# Fitting a helical minibinder to a DUF302 domain-containing protein

This site on a DUF302 domain-containing protein poses a mixed chemical problem. Nonpolar side chains on its strands and helices lie among glutamates, lysines and exposed backbone groups, so a binder must cover the oily patches without leaving polar groups stranded away from water. Every structure here is computed, and each verdict on binding is a prediction from a modeled interface, not a measurement.

Target sequence: MSYYFTKTIEANFEDAIEKVTQALKSEGFGVLTEIDVKETLKKKLDVDFKKYKILGACNPPYAYKALQAEDKIGTMLPCNVIVIEQEENKIEVAAVDPVASMQAIKNESLSPIAGEIQAKLRKVIDSL

Starting minibinder, 85 residues: GSMTLEEALEEFSDRMDELADEALEFGEEQGNEELGAQLVASVVIVEAQARQWYENNGDDDDADRLEANAEIARESLDDMKAELQ

Co-folded model of the target and the binder:
């Protein structure tokens, strides 16, 4: 069982980020944060790493419903979408599968919320 | 930058608090307190993620990245507000 949806597209890194950001927006997700893993690893460890960004994406009504249903869910939010340059002009975009990631949570109120977000994130990745 | 990491984190938090206030105001303007709460929750969640990352992994040179993250959040909130009007 995979814990993510993924697609590899032919684009440069910056264009791929814009494309996934627009796809997320079309499904009600805002990208509210970006974390640059490559630059962090270079600074902290002096290690050269491939281009890798983590995008913190939230769908506000579903994020709020999740917090109301399970207040410890904040340990698993936001929904992360990652963008990885695997080779020149080969960009892999992956989004978390919340149904898989939340399997340890025994809370029936979350199941429909996770299912709806799963469908949206799958659609985002499939549309790239 | 000229900022220490601690100063940059505080500035980031101040900017994110302003965004949360704007989100509450937007909900009031729309006559929809739940919408305001939804947007505030989104701002708070991403603030916590970004702050934790830079607090654990950042240094004094990350002021520009924290500023960029506050700007990303502002642009995203503005886009959400435009789509919900």
């Amino acid at each position: 069982m995979s814990y993510y949806f993924t697609k590899t597209i032919e684009a440069n890194f910056e264009d791929a980020i814009e494309k996934v950001t627009q796809a997320l927006k079309s499904e009600g997700f805002g990208v509210l944060t970006e974390i640059d893993v490559k630059e962090t690893l270079k600074k902290k460890l002096d290690v050269d790493f491939k281009k890798y960004k983590i995008l913190g994406a939230c769908n506000p009504p579903y994020a709020y419903k999740a917090l109301q249903a399970e207040d410890k869910i904040g340990t698993m939010l936001p929904c992360n979408v990652i963008v990885i340059e695997q080779e020149e002009n080969k960009i892999e975009v992956a989004a978390v599968d919340p149904v898989a990631s939340m399997q340890a949570i025994k809370n029936e109120s979350l199941s429909p919320i996770a299912g709806e977000i799963q469908a949206k994130l799958r659609k985002v990745i499939d549309s790239l | 930058g000229s900022m220490t990491l601690e100063e940059a984190l505080e500035e980031f938090s101040d900017r994110m608090d302003e965004l949360a206030d704007e989100a509450l105001e937007f909900g009031e303007e729309q006559g929809n307190e739940e919408l305001g709460a939804q947007l505030v929750a989104s701002v708070v969640i991403v603030e916590a993620q970004a702050r934790q990352w830079y607090e654990n992994n950042g240094d004094d040179d990350d002021a520009d990245r924290l500023e960029a993250n506050a700007e990303i959040a502002r642009e995203s909130l503005d886009d959400m507000k435009a789509e919900l009007q």

The binder meets the target through helix 2, helix 3 and the loop between them. Each design mutates the running best, initially this starting sequence, and is compared with it.

## Design 1: I45L/E83Q

Q: What do I45L in helix 2 and E83Q in helix 3 do together?

A: Predicted affinity is about unchanged, and neither is kept. Leucine, an isomer of isoleucine, still meets target C58 and L77 but trades P78 for L67, plausibly an even exchange. Binder position 83 only grazes target K25, charged or not.

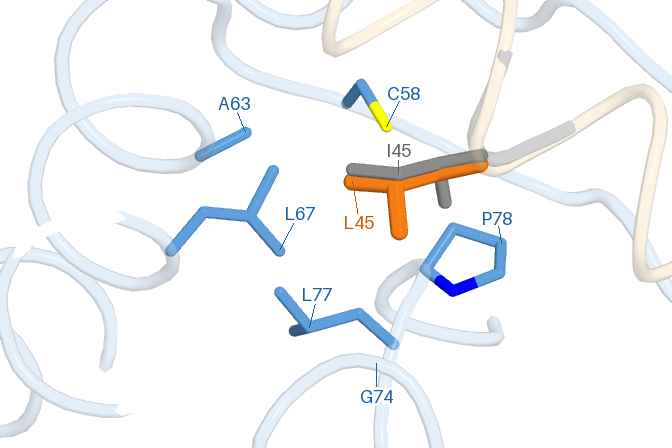
I45L, with the old side chain gray, the new one orange, and target residues including C58, L67, L77 and P78 blue. Dashes in these pictures mark polar contacts in a single prediction; a bond that most other predictions lack is treated as absent in the text.

## Design 2: E34L/S76F

Q: How do the nonpolar replacements E34L in helix 2 and S76F in helix 3 fare?

A: Predicted binding stays level, so the running best stands. Binder L34 lies against target Y64 as the glutamate did. F76 extends beyond target L32 to G30 and P60, but binder A73 and M80 lose their hold on L32 and P60, respectively. The ring may simply replace existing packing.

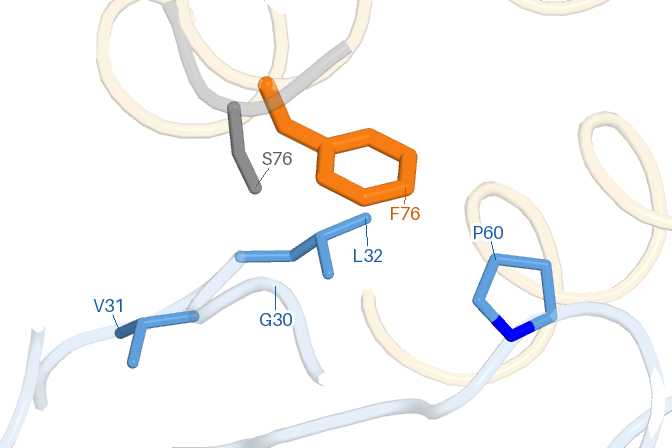
S76F beside target G30, V31, L32 and P60.

## Design 3: D59E

Q: Does lengthening a loop acid with D59E matter?

A: No real change in affinity is predicted, and D59 stays. The glutamate gives up the salt bridge to target K43, but binder D61 forms one instead, suggesting that this acidic loop can compensate.

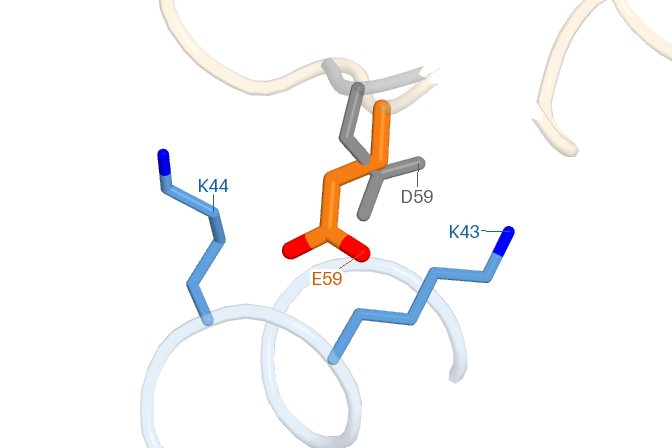
D59E near target K43 and K44.

## Design 4: L39E/A50G

Q: What follows from L39E/A50G in helix 2?

A: Predicted affinity decreases, and both mutations are dropped. Binder L39 rests on target P60, whose nonpolar ring the glutamate hardly reaches. Position 50 only brushes target T33 either way, but glycine tends to destabilize helices. Either mutation could be responsible.

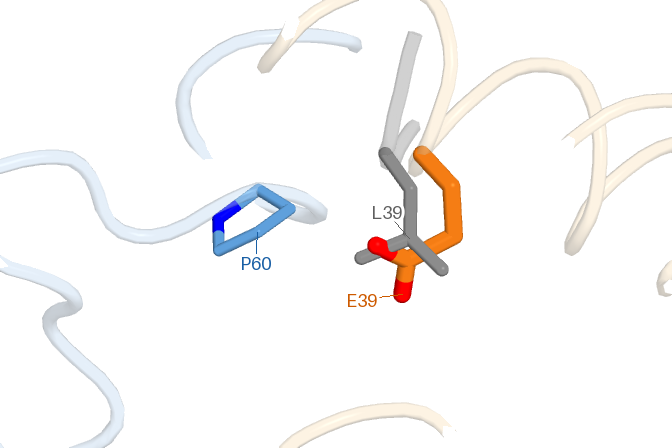
Binder mutation L39E beside target P60.

## Design 5: A37E/V46A

Q: What happens when A37E/V46A enlarges one helix 2 residue and shrinks another?

A: The design is predicted to bind more tightly and becomes the running best. Binder E37 keeps alanine's contact with target Y64 and adds a hydrogen bond, a natural role for a carboxylate near tyrosine. A46 gives up valine's packing against target T33 and P78, retains L32, and gains a backbone hydrogen bond with T33. The smaller residue may let the helix settle closer, though the pairing hides each mutation's share.

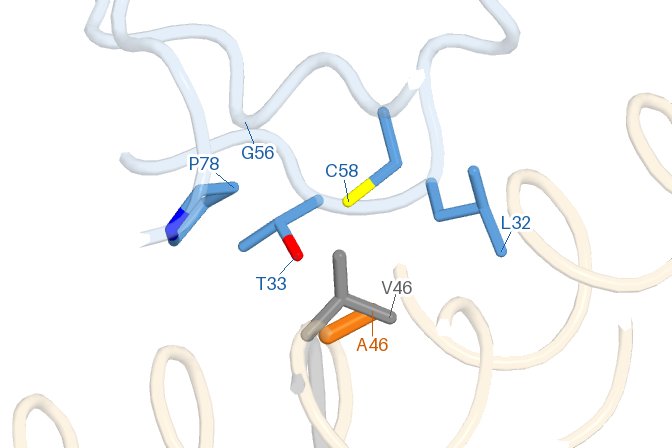
V46A among target L32, T33, G56, C58 and P78.

## Design 6: A73R

Q: How does the interface respond to A73R in helix 3?

A: Predicted affinity decreases sharply, and A73 stays. The alanine sits against target L32, whereas with arginine the binder cannot be placed reliably. There are no new contacts to interpret, but a long, charged side chain probably fits poorly against that leucine.

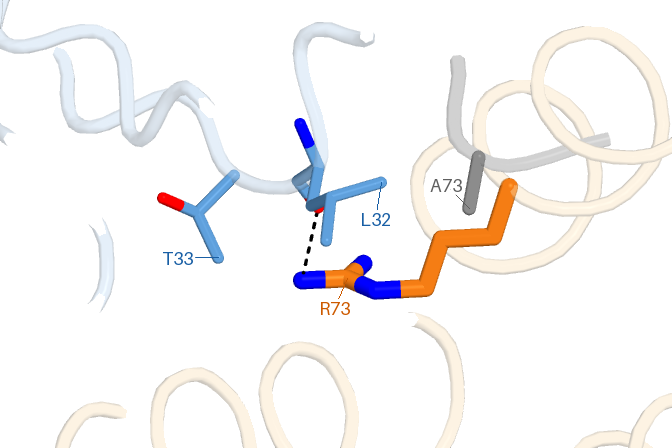
A73R with target L32 and T33.

## Design 7: A50V

Q: What does a branched side chain, A50V, do in helix 2?

A: It is expected to enhance affinity and is carried forward. Alanine scarcely reaches target T33, while valine rests against it, apparently filling a gap. Binder A41 and I45 also gain contact with target Y64 and L67, respectively, although some contacts lapse, including the backbone hydrogen bond between binder A46 and target T33.

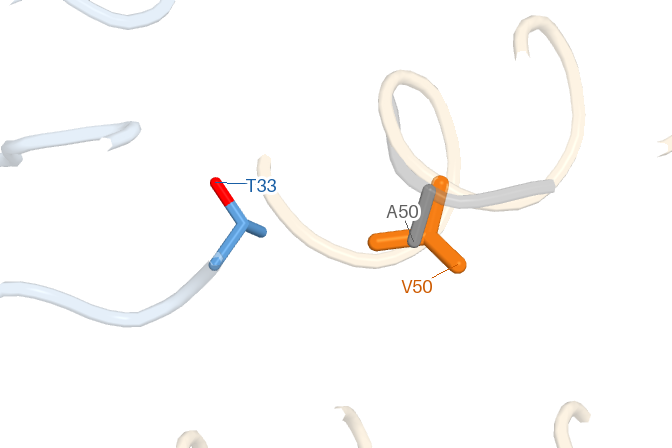
A50V beside target T33.

## Design 8: Q38R/S76A

Q: What comes of pairing Q38R in helix 2 with S76A in helix 3?

A: The design is predicted to bind far more weakly and is set aside. Binder position 38 still covers target P60, P61 and Y64, and position 76 still meets target L32, so the contacts do not explain the drop. The added charge and the missing hydroxyl are both candidates.

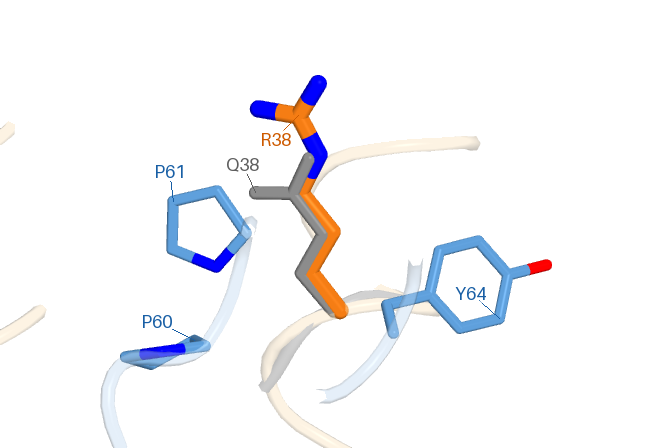
Q38R with target P60, P61 and Y64.

## Design 9: L39Y/D79N

Q: How about L39Y in helix 2 with D79N in helix 3?

A: The pair is expected to reduce affinity, so neither is kept. Tyrosine meets target P60 as leucine did, but neutral N79 loses the aspartate's salt bridge to target K25. That loss is a plausible cause, though the bulkier ring may contribute.

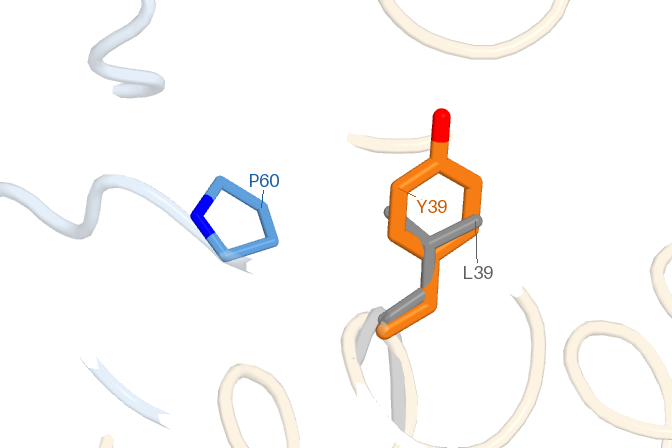
L39Y next to target P60.

## Design 10: F12Y/I45L

Q: What does I45L in helix 2 do alongside F12Y in helix 1?

A: Predicted affinity increases, and both mutations join the running best. Binder L45 keeps target L67 and L77 and exchanges P78 for C58, while position 12 has no lasting target contact before or after. Leucine may suit this nonpolar patch better now that its neighbors have changed. However, I45L/E83Q made no difference in design 1, and an indirect effect of Y12 remains possible.

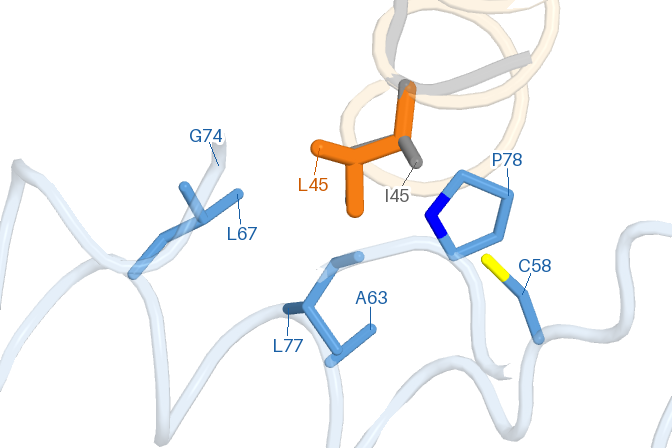
I45L among target C58, L67, L77 and P78.

## Design 11: Q38E/Q49S

Q: What if Q38E/Q49S replaces two glutamines in helix 2?

A: Weaker binding is predicted, and both glutamines stay. Binder E38 preserves the contacts with target P60, P61 and Y64 but brings a charge to them. S49 retains target P78 while losing I35 and the hydrogen bonds to T33 and N80, presumably because serine is too short. Binder W53 also loses its hydrogen bond to target T40.

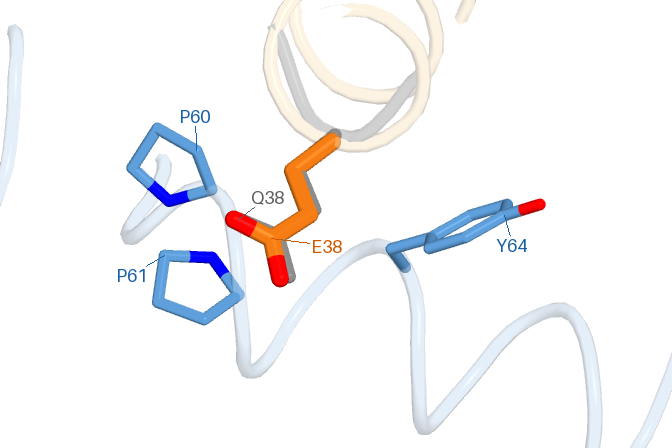
Q38E beside target P60, P61 and Y64.

## Design 12: A73L/E83K

Q: Where does A73L/E83K in helix 3 lead?

A: Predicted affinity decreases, leaving the running best in place. Binder L73 presses against target L32, which alanine by now only skims, but binder S76 loses its contact there. K83 remains marginal to target K25, now with a like charge. Crowding or repulsion could account for the result.

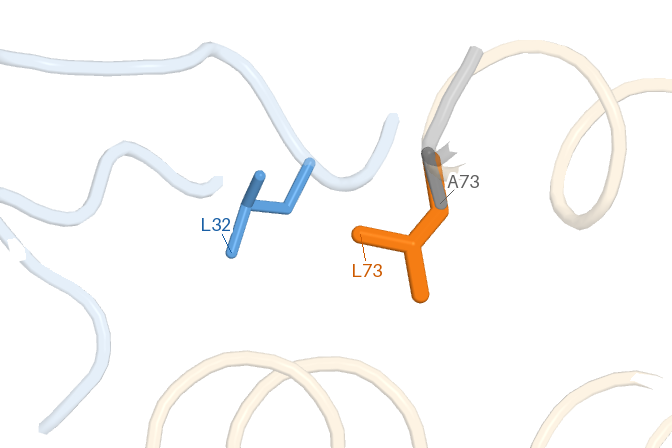
A73L next to target L32.

## Design 13: S42L

Q: What is the effect of S42L in the middle of helix 2?

A: It is expected to reduce affinity and is not kept. Serine touches target C58, and leucine adds L32 and P60. The wider contact does not itself explain the loss, but leucine may be too bulky for the helix to sit comfortably.

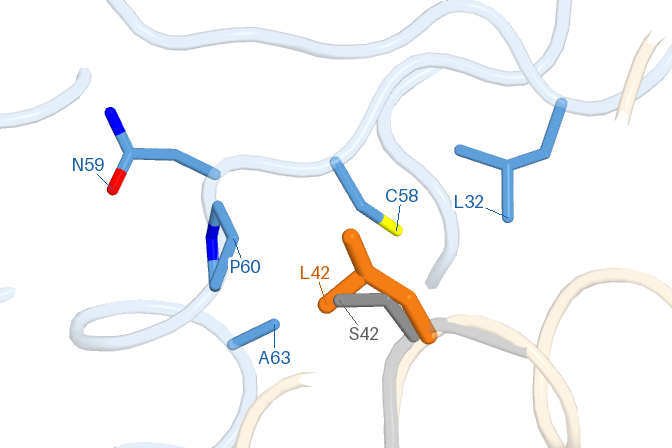
S42L among target L32, C58, P60 and A63.

## Design 14: Q38L

Q: How does Q38L, a nonpolar replacement in helix 2, compare?

A: The design is predicted to bind more weakly, so Q38 remains. Both side chains lie across target P60, P61 and Y64, and the contacts offer no clear cause. Glutamine's amide may better suit a position that is partly exposed to water.

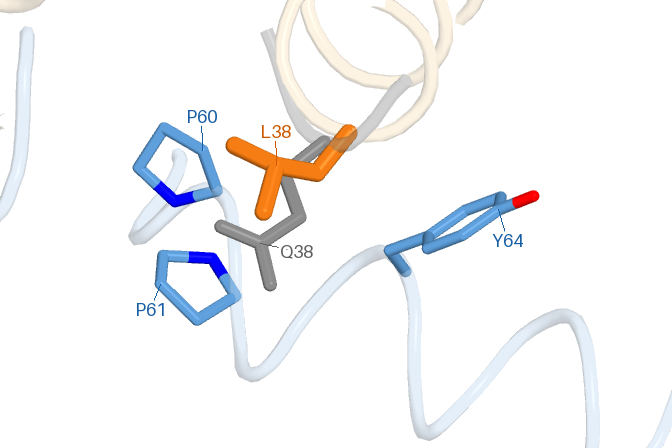
Q38L against target P60, P61 and Y64.

## Design 15: A46M/N69E

Q: What results from A46M in helix 2 plus N69E in helix 3?

A: Predicted affinity decreases steeply, and both are discarded. Where alanine meets only target L32, methionine also reaches T33, G56, A57, C58 and P78. Meanwhile binder L45 loses target C58 and binder W53 loses its hydrogen bond to target T40, as though the helix were wedged away. Binder E69 keeps the hydrogen bond to the backbone of target E34 but puts acid against acid, another possible cost.

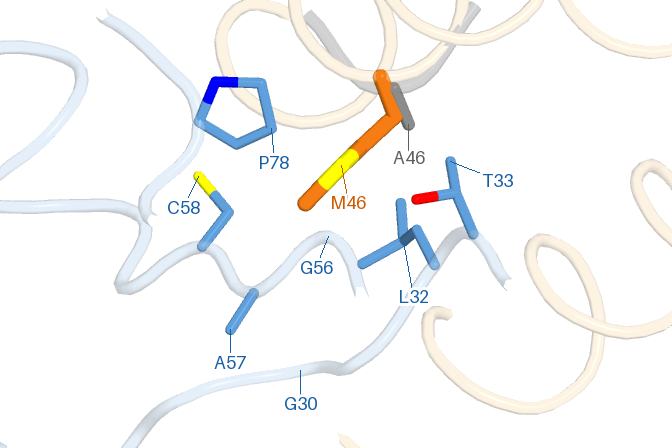
A46M amid target L32, T33, G56, A57, C58 and P78.

## Design 16: S42A/I72R

Q: What do S42A in helix 2 and I72R in helix 3 bring?

A: Predicted affinity holds about steady, and neither is adopted. Binder A42 adds target P60 to its C58 contact, while binder L45 loses C58. R72 keeps isoleucine's contacts with target V31, L32 and E34, adding T33 and a salt bridge to E34. The cost of drawing those charges out of water may offset their attraction.

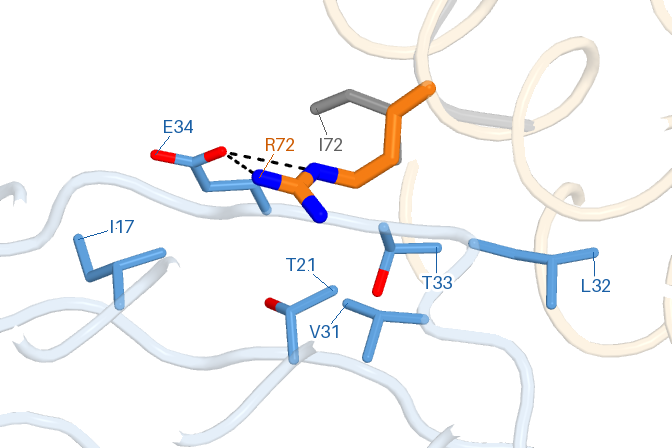
I72R over target V31, L32, T33 and E34.

## Design 17: Q49N/D79A

Q: What if Q49N/D79A shortens side chains in helices 2 and 3?

A: The design is predicted to bind more weakly and is dropped. Like serine, N49 holds target P78 but loses I35 and the hydrogen bonds to T33 and N80, suggesting that the amide needs glutamine's reach. A79 also forfeits the salt bridge to target K25, so the cost cannot be assigned to one mutation.

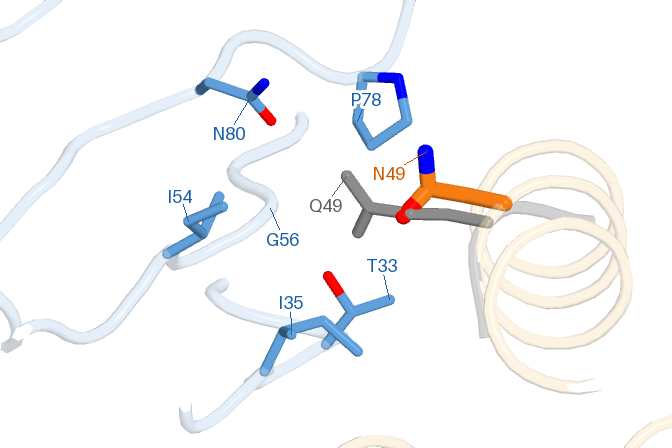
Q49N near target T33, I35, P78 and N80.

## Design 18: V50H/W53M

Q: How does V50H/W53M play out toward the end of helix 2?

A: It is expected to reduce affinity greatly, and the running best stands. Histidine meets target T33 as valine did. Methionine keeps target I35 but loses tryptophan's contacts with V37 and T40, including the hydrogen bond. Losing the broad indole ring is a likely cause, although H50 may also fit poorly.

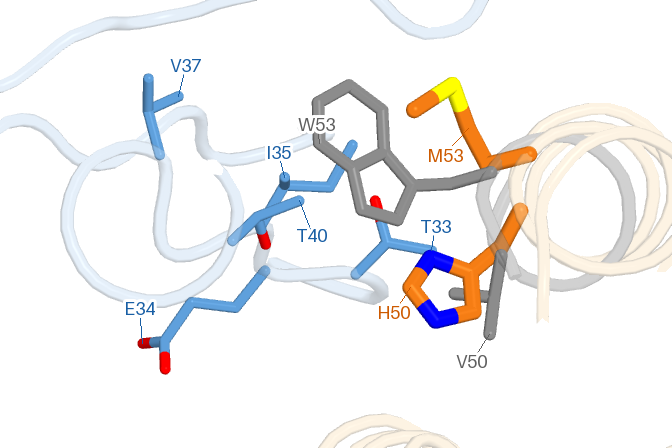
V50H/W53M with target T33, I35, V37 and T40.

## Design 19: S42A

Q: What does S42A in helix 2 do by itself?

A: Predicted binding is essentially the same, and S42 stays. Alanine again touches target C58 and P60, while binder L45 loses C58. The serine hydroxyl seems dispensable, and comparison with design 16 suggests that I72R adds little there.

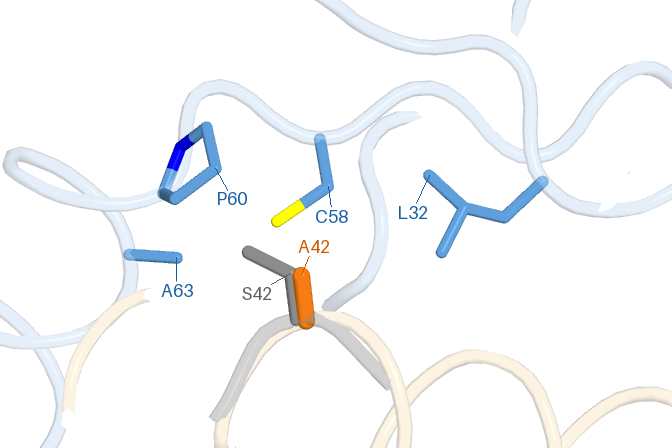
S42A beside target L32, C58, P60 and A63.

## The overall best: F12Y/A37E/I45L/V46A/A50V

Design 10, which inherits the mutations of designs 5 and 7, is the overall best. Its interface is modeled with confidence, and it is predicted to bind far more tightly than the start.

Final sequence: GSMTLEEALEEYSDRMDELADEALEFGEEQGNEELGEQLVASVVLAEAQVRQWYENNGDDDDADRLEANAEIARESLDDMKAELQ

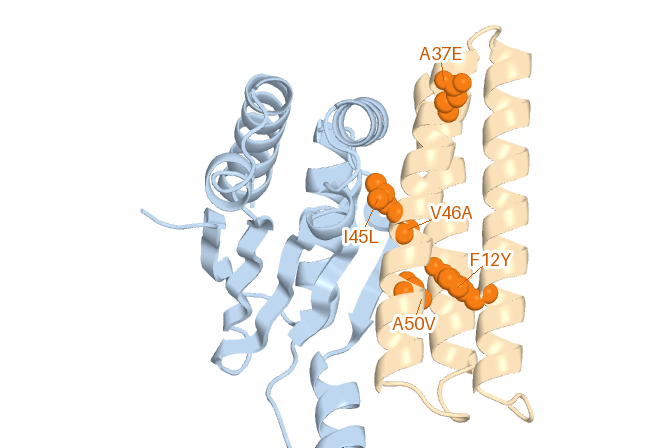
The whole final complex, with the target pale blue, the binder pale orange, and side chains that differ from the start as orange spheres.

## What this target wants from a binder

The predictions favor a helix 2 whose side chains are closely matched in size to the surface. Binder V50 against target T33 is the one gain traced to a single mutation. Binder L45 covers target C58, L67 and L77, while binder W53 spans target I35, V37 and T40. Small residues appear to suit the positions facing target L32 and C58: serine or alanine at 42, and alanine at 46 and 73.

Among polar residues, the favored design has binder E37 hydrogen bonding to target Y64, and Q49 reaching target T33 and N80. Neutral Q38 lies over target P60, P61 and Y64, with binder L39 also on P60. Around this core, binder D79 pairs with target K25, the acidic loop with target K43, and binder R65 with target E39.

On the binder, the predictions most directly disfavor arginine at 73 and leucine at 38 or 42. Paired mutations also caution, less conclusively, against adding charge at 38, enlarging 46, shortening 49, replacing W53 or neutralizing D79. A larger side chain can touch more of this target and still lower predicted affinity, so fit is a better guide than coverage.